# Nanobody substitutions at a strand edge of a VapC toxin

The binding site on this target, a type II toxin-antitoxin VapC family toxin from Glycomyces, poses a mixed chemical problem. Exposed strand backbone and hydrophobic side chains lie beside acidic helices, so a binder has to cover nonpolar surface while compensating polar groups for the water it displaces.

Target sequence: MIFYMDSCALIKLIKSESESAALRAWMKGLGAEDAMATSELTELELTRTLTRHGYSAEEASERVNSTLDLLGVVEYTRVVLRTAISYRIQRLGTLDSIHLATAELFRFQLGAFVTYDKELTAAAEHQGLQVIAPGAA

Starting nanobody: QVQLVESGGGLVQAGGSLRLSCAASGSRFSIREMGWYRQAPGKQRELVAAIKRSGKINYADSVKGRFTISRDNAKNTVYLQMNSLKPGDTAVYYCNLEIRGLWGVEDYWGQGTQVTVSS

Here is the predicted structure of the unmutated complex.
Amino acid sequence: MIFYMDSCALIKLIKSESESAALRAWMKGLGAEDAMATSELTELELTRTLTRHGYSAEEASERVNSTLDLLGVVEYTRVVLRTAISYRIQRLGTLDSIHLATAELFRFQLGAFVTYDKELTAAAEHQGLQVIAPGAA
Amino acid sequence: QVQLVESGGGLVQAGGSLRLSCAASGSRFSIREMGWYRQAPGKQRELVAAIKRSGKINYADSVKGRFTISRDNAKNTVYLQMNSLKPGDTAVYYCNLEIRGLWGVEDYWGQGTQVTVSS
């Protein structure tokens, strides 16, 4: 199964937050046939987050790249763009629409969409995707 | 499928220059690193130059100061500018891509382009 990870999930692997231990435990429970994926735009979101928290350019780059080495990083393409444009969901932000559109590339192999964002959860469920947030419940 | 289109090889006199290019297409996954390797007859394939997504560059000692690697992100293309060529640079030059795929970092290789440096 493929598990799509958004930026709010992946930041928990860099910065210790209340859900981080549960997320890591969930990841360790994945089998050999399971894979994780994210958008290449996650690099931007993680870099901006670490910059806001005072990381140097070198430190931010190291942490972001080591995190992205853990999973498949899907290229942002015109297909993803057109899919993201197609959404008619009023409470869906620009970057969240790209995450959702990227995850939909794997729809037939998708085990879950992993996010802690309530509006993105609602949008993903509206598209018929299963959503999980390890440690949030 | 990932496709790699290499160009720019050929025959050149010692002291001359060549520019190699390698354009990547068809990948669903982001390119982690792009680079050039070479293989002379009877020798093992060796790194010439590589450029990481971070912008970090690595050169083989034998080409430092003579070769320059660069990347055009808009075209997913890597270039190798080869100046002050020597007969010892004669080899088949291979483009290499590393991607962040679902099952880890994966390597892709071009078909190779011949570079021949005459004395």

All structures and binding effects described here are computational predictions, not laboratory measurements. Residues are numbered sequentially along each chain rather than by an antibody scheme. Every substitution is in the binder, and each round is compared with the parent sequence, the best design up to that point.

In the starting model, binder Arg28 and Ser30 in CDR1 form backbone hydrogen bonds with target Glu75 and Val73, respectively. Binder Arg32 and Arg100 form salt bridges with target Asp69, and Arg53 in CDR2 pairs with target Glu40. Leu102 and Trp103 in CDR3 rest against target Ala35.

## The loops around the target's strands

Round 1 introduces Ser27Leu + Arg28Ser + Gly101Phe, and the predicted result is, in a word, worse. Binder Ser28 keeps the backbone bond to target Glu75 but loses the arginine's contact with target Phe106. Leu27 and Phe101 add bulk yet only graze the target. Nearby, binder Leu102 trades target Ala35 for Phe106, and Trp103 gains contacts with target Ile2 and the Glu33 backbone. Lost packing at position 28 may contribute, but the three effects cannot be separated.

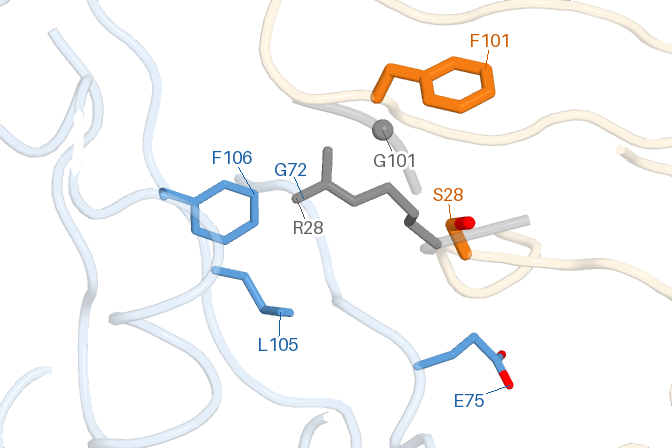
Arg28Ser and Gly101Phe near target Gly72, Glu75, Leu105 and Phe106, with old side chains in gray, new ones in orange and target residues in blue. Here and below, any dashes link polar atoms that lie close in one sampled model; the description keeps to bonds found in a majority of the models.

With Trp103Phe in place in round 2, predicted binding is about the same as for the parent sequence. The tryptophan lies across target Glu33, Asp34 and Ala35, whereas the smaller phenyl ring retains only Ala35. The indole's extra coverage therefore appears to add little. The substitution is not carried forward.

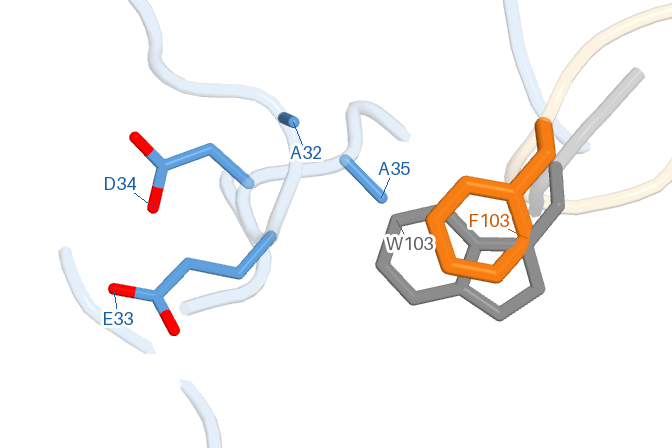
Trp103Phe beside target Ala32, Glu33, Asp34 and Ala35.

For Arg53Lys + Leu102Thr in round 3, the computed verdict is greatly worsened binding. In the parent sequence, Arg53 pairs with target Glu40 and Leu102 covers target Ala35. The variant cannot be placed reliably, so its contacts are unknown. Lysine keeps the charge without arginine's hydrogen-bonding geometry, and threonine is shorter and more polar than leucine; either difference could matter.

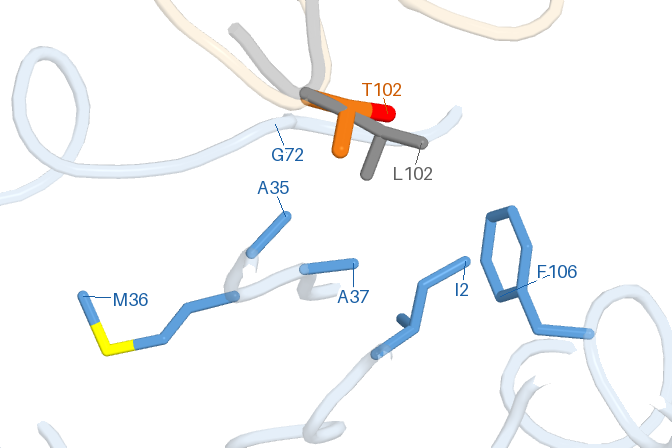
Leu102Thr, overlaid on the earlier design's pose, near target Ile2, Ala35, Gly72 and Phe106.

In round 4, the Ser30Thr variant's engagement with the target is predicted to intensify. Threonine preserves the backbone pairing and packing with target Val73, adds a hydrogen bond to that residue's backbone, and reaches target Glu40 and Glu75. Binder Phe29 also gains contact with target Phe106. The added methyl group plausibly fills space at the strand edge, and β-branching suits an extended backbone. Thr30 enters the parent sequence.

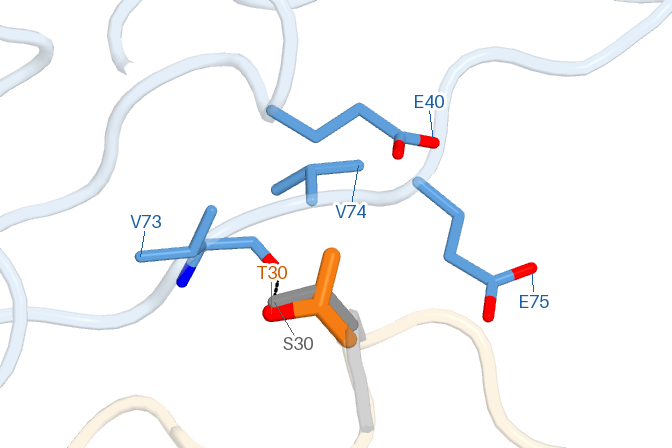
Ser30Thr with target Glu40, Val73, Val74 and Glu75.

## CDR3 and the helix end at target Asp69

For the Arg100Thr variant of round 5, the modelled strength of binding shrinks. Arg100 spans helix and strand: on the target it bonds to Asn65, pairs with Asp69, lies against Leu68 and Val73, and makes a backbone hydrogen bond with Val73. Threonine only brushes this region, probably because it lacks both reach and charge. Hydrogen bonds from binder Thr30 and Gly101 to the target backbone are also lost.

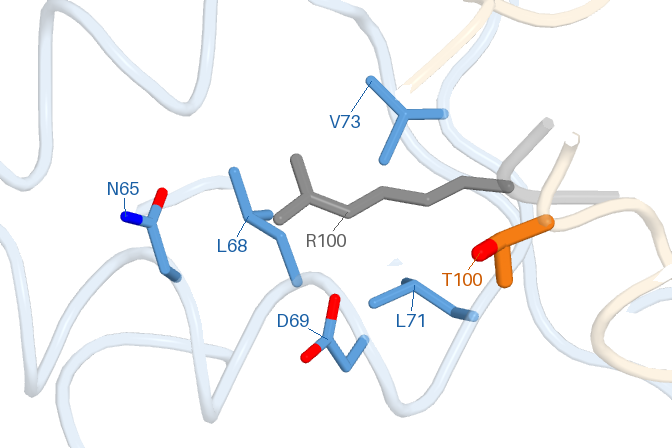
Arg100Thr near target Asn65, Leu68, Asp69, Leu71 and Val73.

Round 6 tests Arg100Ser, for which the one-word prediction is worse. Serine likewise gives up the arginine's interactions and merely skims target Leu71, Gly72 and Val73. Since an unbranched residue also falls short, the missing arginine is a likelier explanation for both rounds than crowding by threonine.

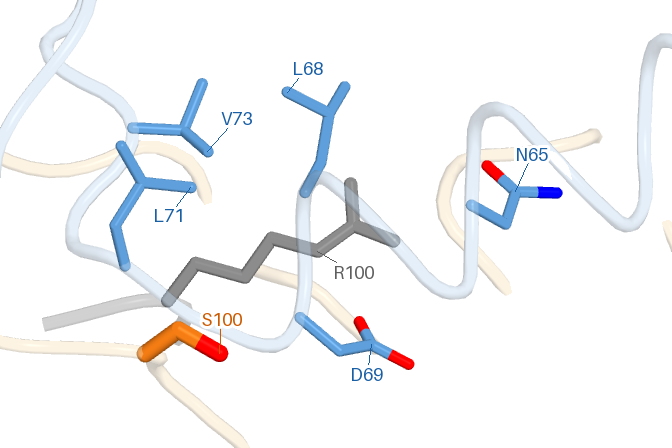
Arg100Ser near target Asn65, Leu68, Asp69, Leu71 and Val73.

With Arg100Gly + Leu102Trp in round 7, binding is expected to be far weaker than for the parent sequence. No dependable arrangement of the complex emerges. Glycine removes the side chain that pairs with target Asp69, while tryptophan puts a large ring where leucine fits against target Ile2 and Ala35. Added flexibility or crowding could explain a steeper decline than in the preceding two rounds. Arg100 and Leu102 stay.

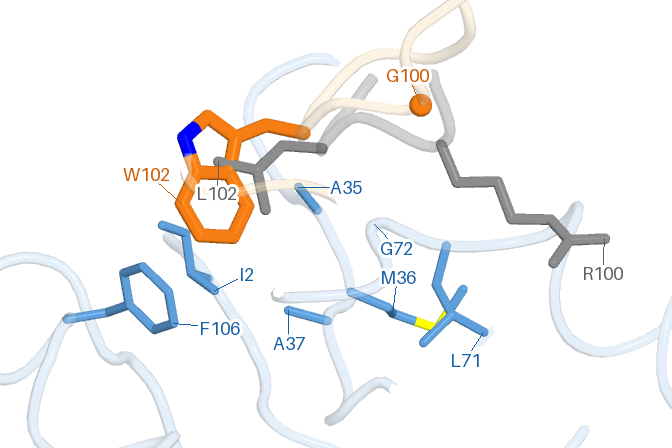
Arg100Gly and Leu102Trp with target Ile2, Ala35, Leu71, Gly72 and Phe106.

## CDR1 and its surroundings

Round 8 combines Arg28Met + Val105Ile, and the predicted verdict is improved binding. In the current parent sequence, Arg28 offers only its backbone bond to target Glu75. Methionine keeps that bond and settles against target Val74, Leu105 and Phe106, a hydrophobic patch that should suit a flexible, uncharged side chain. Binder Ile105 meets target Asp69, where valine has no consistent contact. Either substitution may be responsible, and both are carried forward.

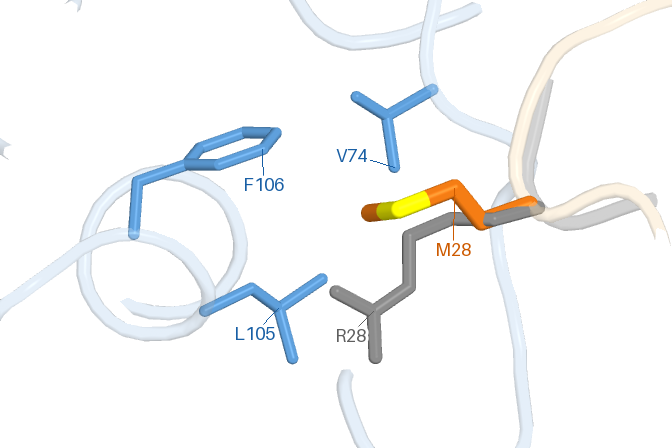
Arg28Met beside target Val74, Leu105 and Phe106.

In round 9, Ile31Pro + Glu33Gly + Asn58Asp is computed to strengthen engagement with the target. None of these binder positions makes steady target contact before or after, so direct interactions do not explain the gain. Binder Arg53, however, leaves target Glu40 to bond with Asn65, lie against Leu68 and form a salt bridge with Asp69. Meanwhile, binder Phe29 and Thr30 lose packing against target Phe106 and Val73, respectively. Proline and glycine may reshape CDR1 in a way that lets Arg53 turn. All three substitutions join the parent sequence.

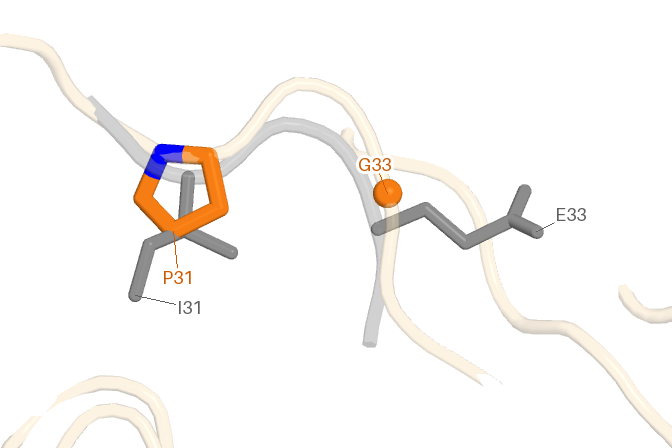
Ile31Pro and Glu33Gly in the binder, with no target residue close enough to draw.

For Met28Phe + Thr30Ser + Ile105Asp in round 10, predicted binding strength falls sharply. Phe28 still covers the hydrophobic patch. Ser30 bonds to target Glu40 and touches Val73, but lacks threonine's packing against Glu40 and Glu75. Binder position 105 has no steady contact in either model, although aspartate brings negative charge toward an acidic surface. Binder Arg53 also loses target Asn65 and Leu68. Round 4 suggests that reverting to serine accounts for part of the decline.

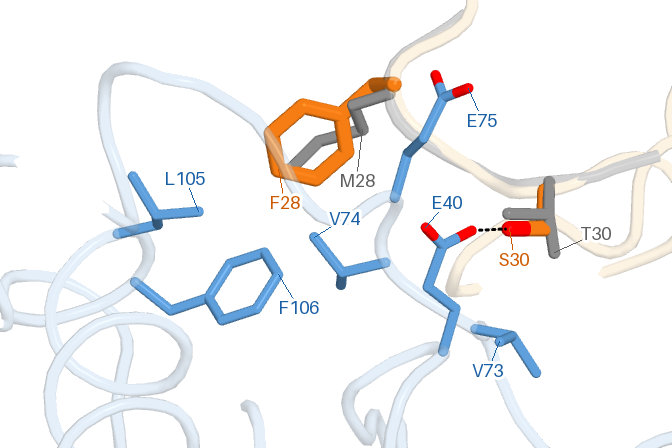
Met28Phe and Thr30Ser with target Glu40, Val73, Val74, Glu75, Leu105 and Phe106.

## The acidic helical face

Round 11 makes Arg53Ser + Ser54Gln + Gly101Asn, and the prediction, in brief, is much worse. Ser53 gives up the arginine's hold on target Asn65, Leu68 and Asp69. Gln54 gains hydrogen bonds to target Glu43 and Ser61, while Asn101 remains peripheral. The binder shifts, and Arg100 loses its bonds to the target backbone at Asp69 and Leu70. The new polar contacts apparently cannot offset these losses.

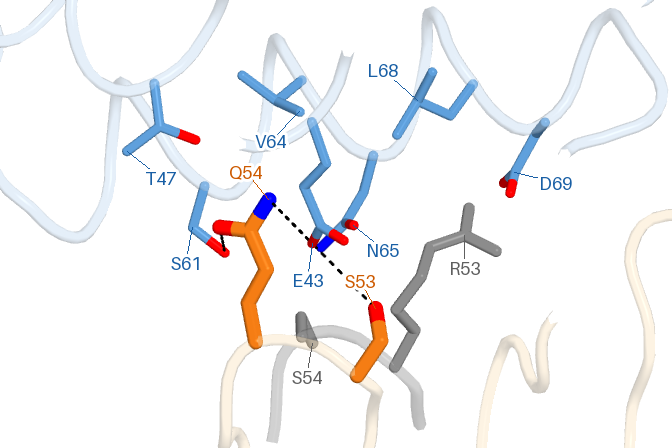
Arg53Ser and Ser54Gln with target Glu43, Ser61, Asn65, Leu68 and Asp69.

With Arg32Pro + Arg53Tyr in round 12, modelled binding is far weaker than for the parent sequence. Both arginines form salt bridges with target Asp69, and neither replacement is charged. Proline also constrains the backbone directly after binder Pro31. Lost charge pairing is a plausible cause, but the variant yields no trustworthy structure of the complex to support it.

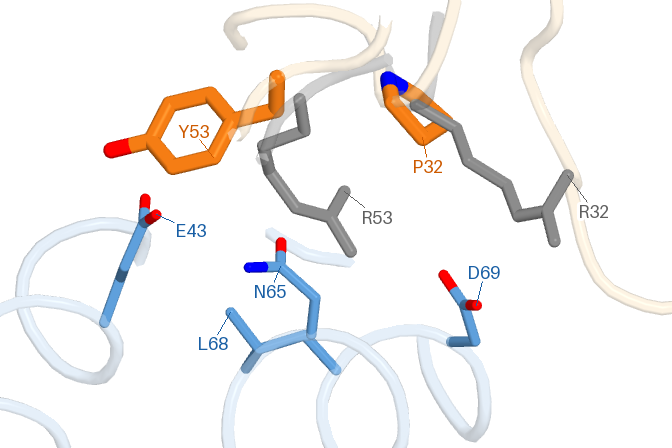
Arg32Pro and Arg53Tyr, overlaid on the earlier design's pose, near target Glu43, Asn65, Leu68 and Asp69.

For Ser54Lys in round 13, the computed verdict is worsened binding. Serine sits at the fringe of target Ser61 and Asn65, whereas lysine forms a salt bridge with target Glu43. Binder Arg53 also pairs with Glu43, abandoning Asn65, Leu68 and Asp69, while Arg100 picks up Asn65 and Leu68. The added salt bridge seems to come at the expense of a more favorable arrangement of arginines.

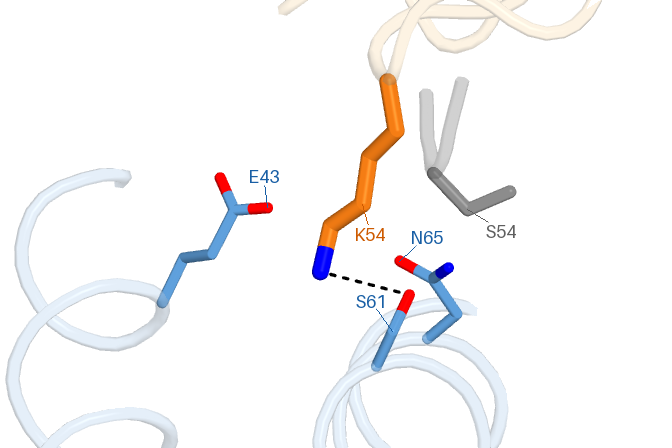
Ser54Lys with target Glu43, Ser61 and Asn65.

## The junction of helix and strand

In round 14, the Phe29Arg variant's engagement is predicted to fade markedly. Phenylalanine lies along target Gly72, Val73 and Val74. Arginine keeps Val73 but reaches toward the target's helices, contacting Glu43, Asn65 and Leu68 and pairing with Asp69. The binder moves, and Met28 loses both its backbone bond to target Glu75 and its contact with Phe106. The aromatic ring probably helps keep CDR1 aligned with the strand.

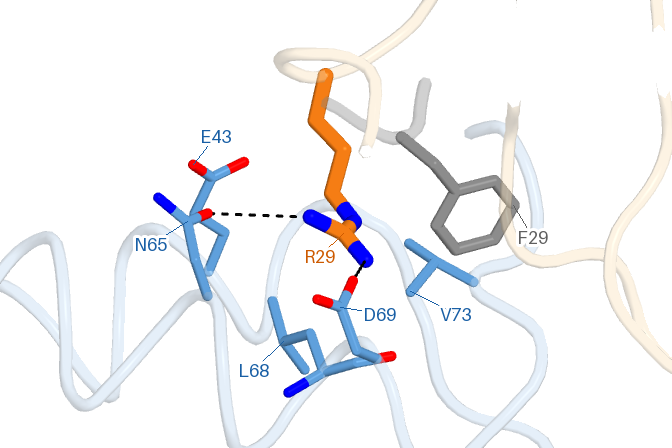
Phe29Arg, with the old binder overlaid on the new pose, near target Glu43, Asn65, Leu68, Asp69 and Val73.

For Arg53Gly + Arg100Gly in round 15, the expected strength of binding drops steeply. Gly53 makes a backbone hydrogen bond to target Asp69, and Gly100 has only glancing contacts. The binder is repositioned, with Leu102 losing target Ile2 and Ala35 and Trp103 losing Ala35. Together, the two arginine side chains around Asp69 appear to support the placement of CDR3.

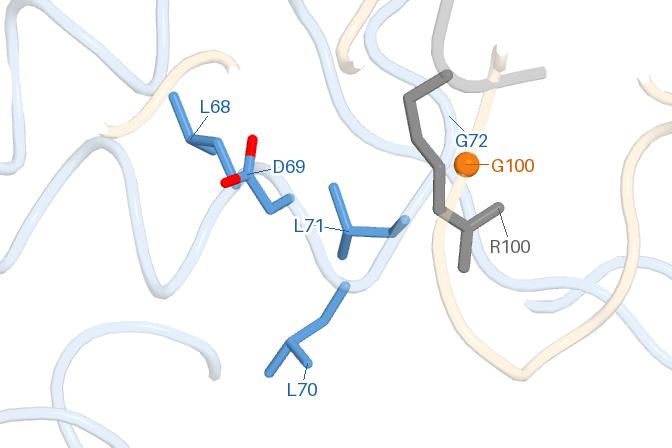
Arg100Gly beside target Leu68, Asp69, Leu70, Leu71 and Gly72.

Round 16 tests Gly101Leu, and the predicted outcome is, in a word, worse. Glycine lightly touches target Leu71 and Gly72, while leucine finds no stable contact. Binder Phe29 gains target Phe106, and Arg53 and Ser54 rest against target Asn65. However, Arg53 loses its hydrogen bond to Asn65 and its packing against Leu68, and Arg100 loses packing against target Asp69. Glycine may permit a loop shape that larger residues disturb, consistent with rounds 1 and 11. Gly101 is retained.

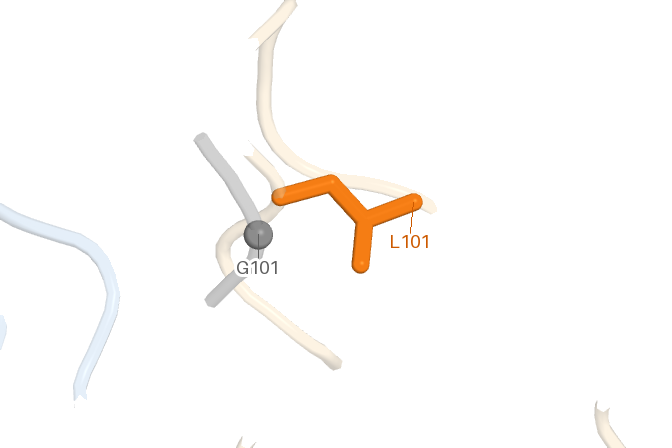
Gly101Leu in the binder, with no target residue close enough to draw.

## The interface as a whole

The best design is the one from round 9, carrying Arg28Met + Ser30Thr + Ile31Pro + Glu33Gly + Asn58Asp + Val105Ile. It is predicted to bind far better than the starting nanobody, and its interface is modelled with confidence.

Final sequence: QVQLVESGGGLVQAGGSLRLSCAASGSMFTPRGMGWYRQAPGKQRELVAAIKRSGKIDYADSVKGRFTISRDNAKNTVYLQMNSLKPGDTAVYYCNLEIRGLWGIEDYWGQGTQVTVSS

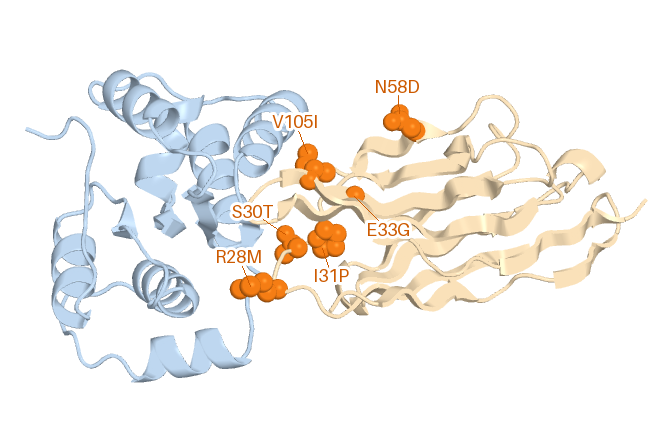
The final complex, with the target in pale blue, the binder in pale orange and side chains that differ from the start as orange spheres.

Along the target's strand from Gly72 to Glu75, the predictions favor a CDR1 that combines backbone pairing with close nonpolar packing. Single substitutions support phenylalanine over arginine at position 29 and threonine over serine at 30. Methionine at 28 fits target Val74 and Phe106, although its benefit is seen only together with binder Ile105. Binder Pro31, Gly33 and Asp58 are likewise favored as a group, apparently through indirect effects.

Around target Asp69, the predictions favor long, positively charged arginines at binder positions 32, 53 and 100, with only Arg100 tested in isolation. The rest of the CDR3 contact surface is suited to glycine at 101, leucine at 102 against target Ile2 and Ala35, and either tryptophan or phenylalanine at 103. The models disfavor shortening the arginines, adding bulk at 101, and introducing positive charge at 29 or 54, where a new salt bridge accompanies the loss of existing contacts.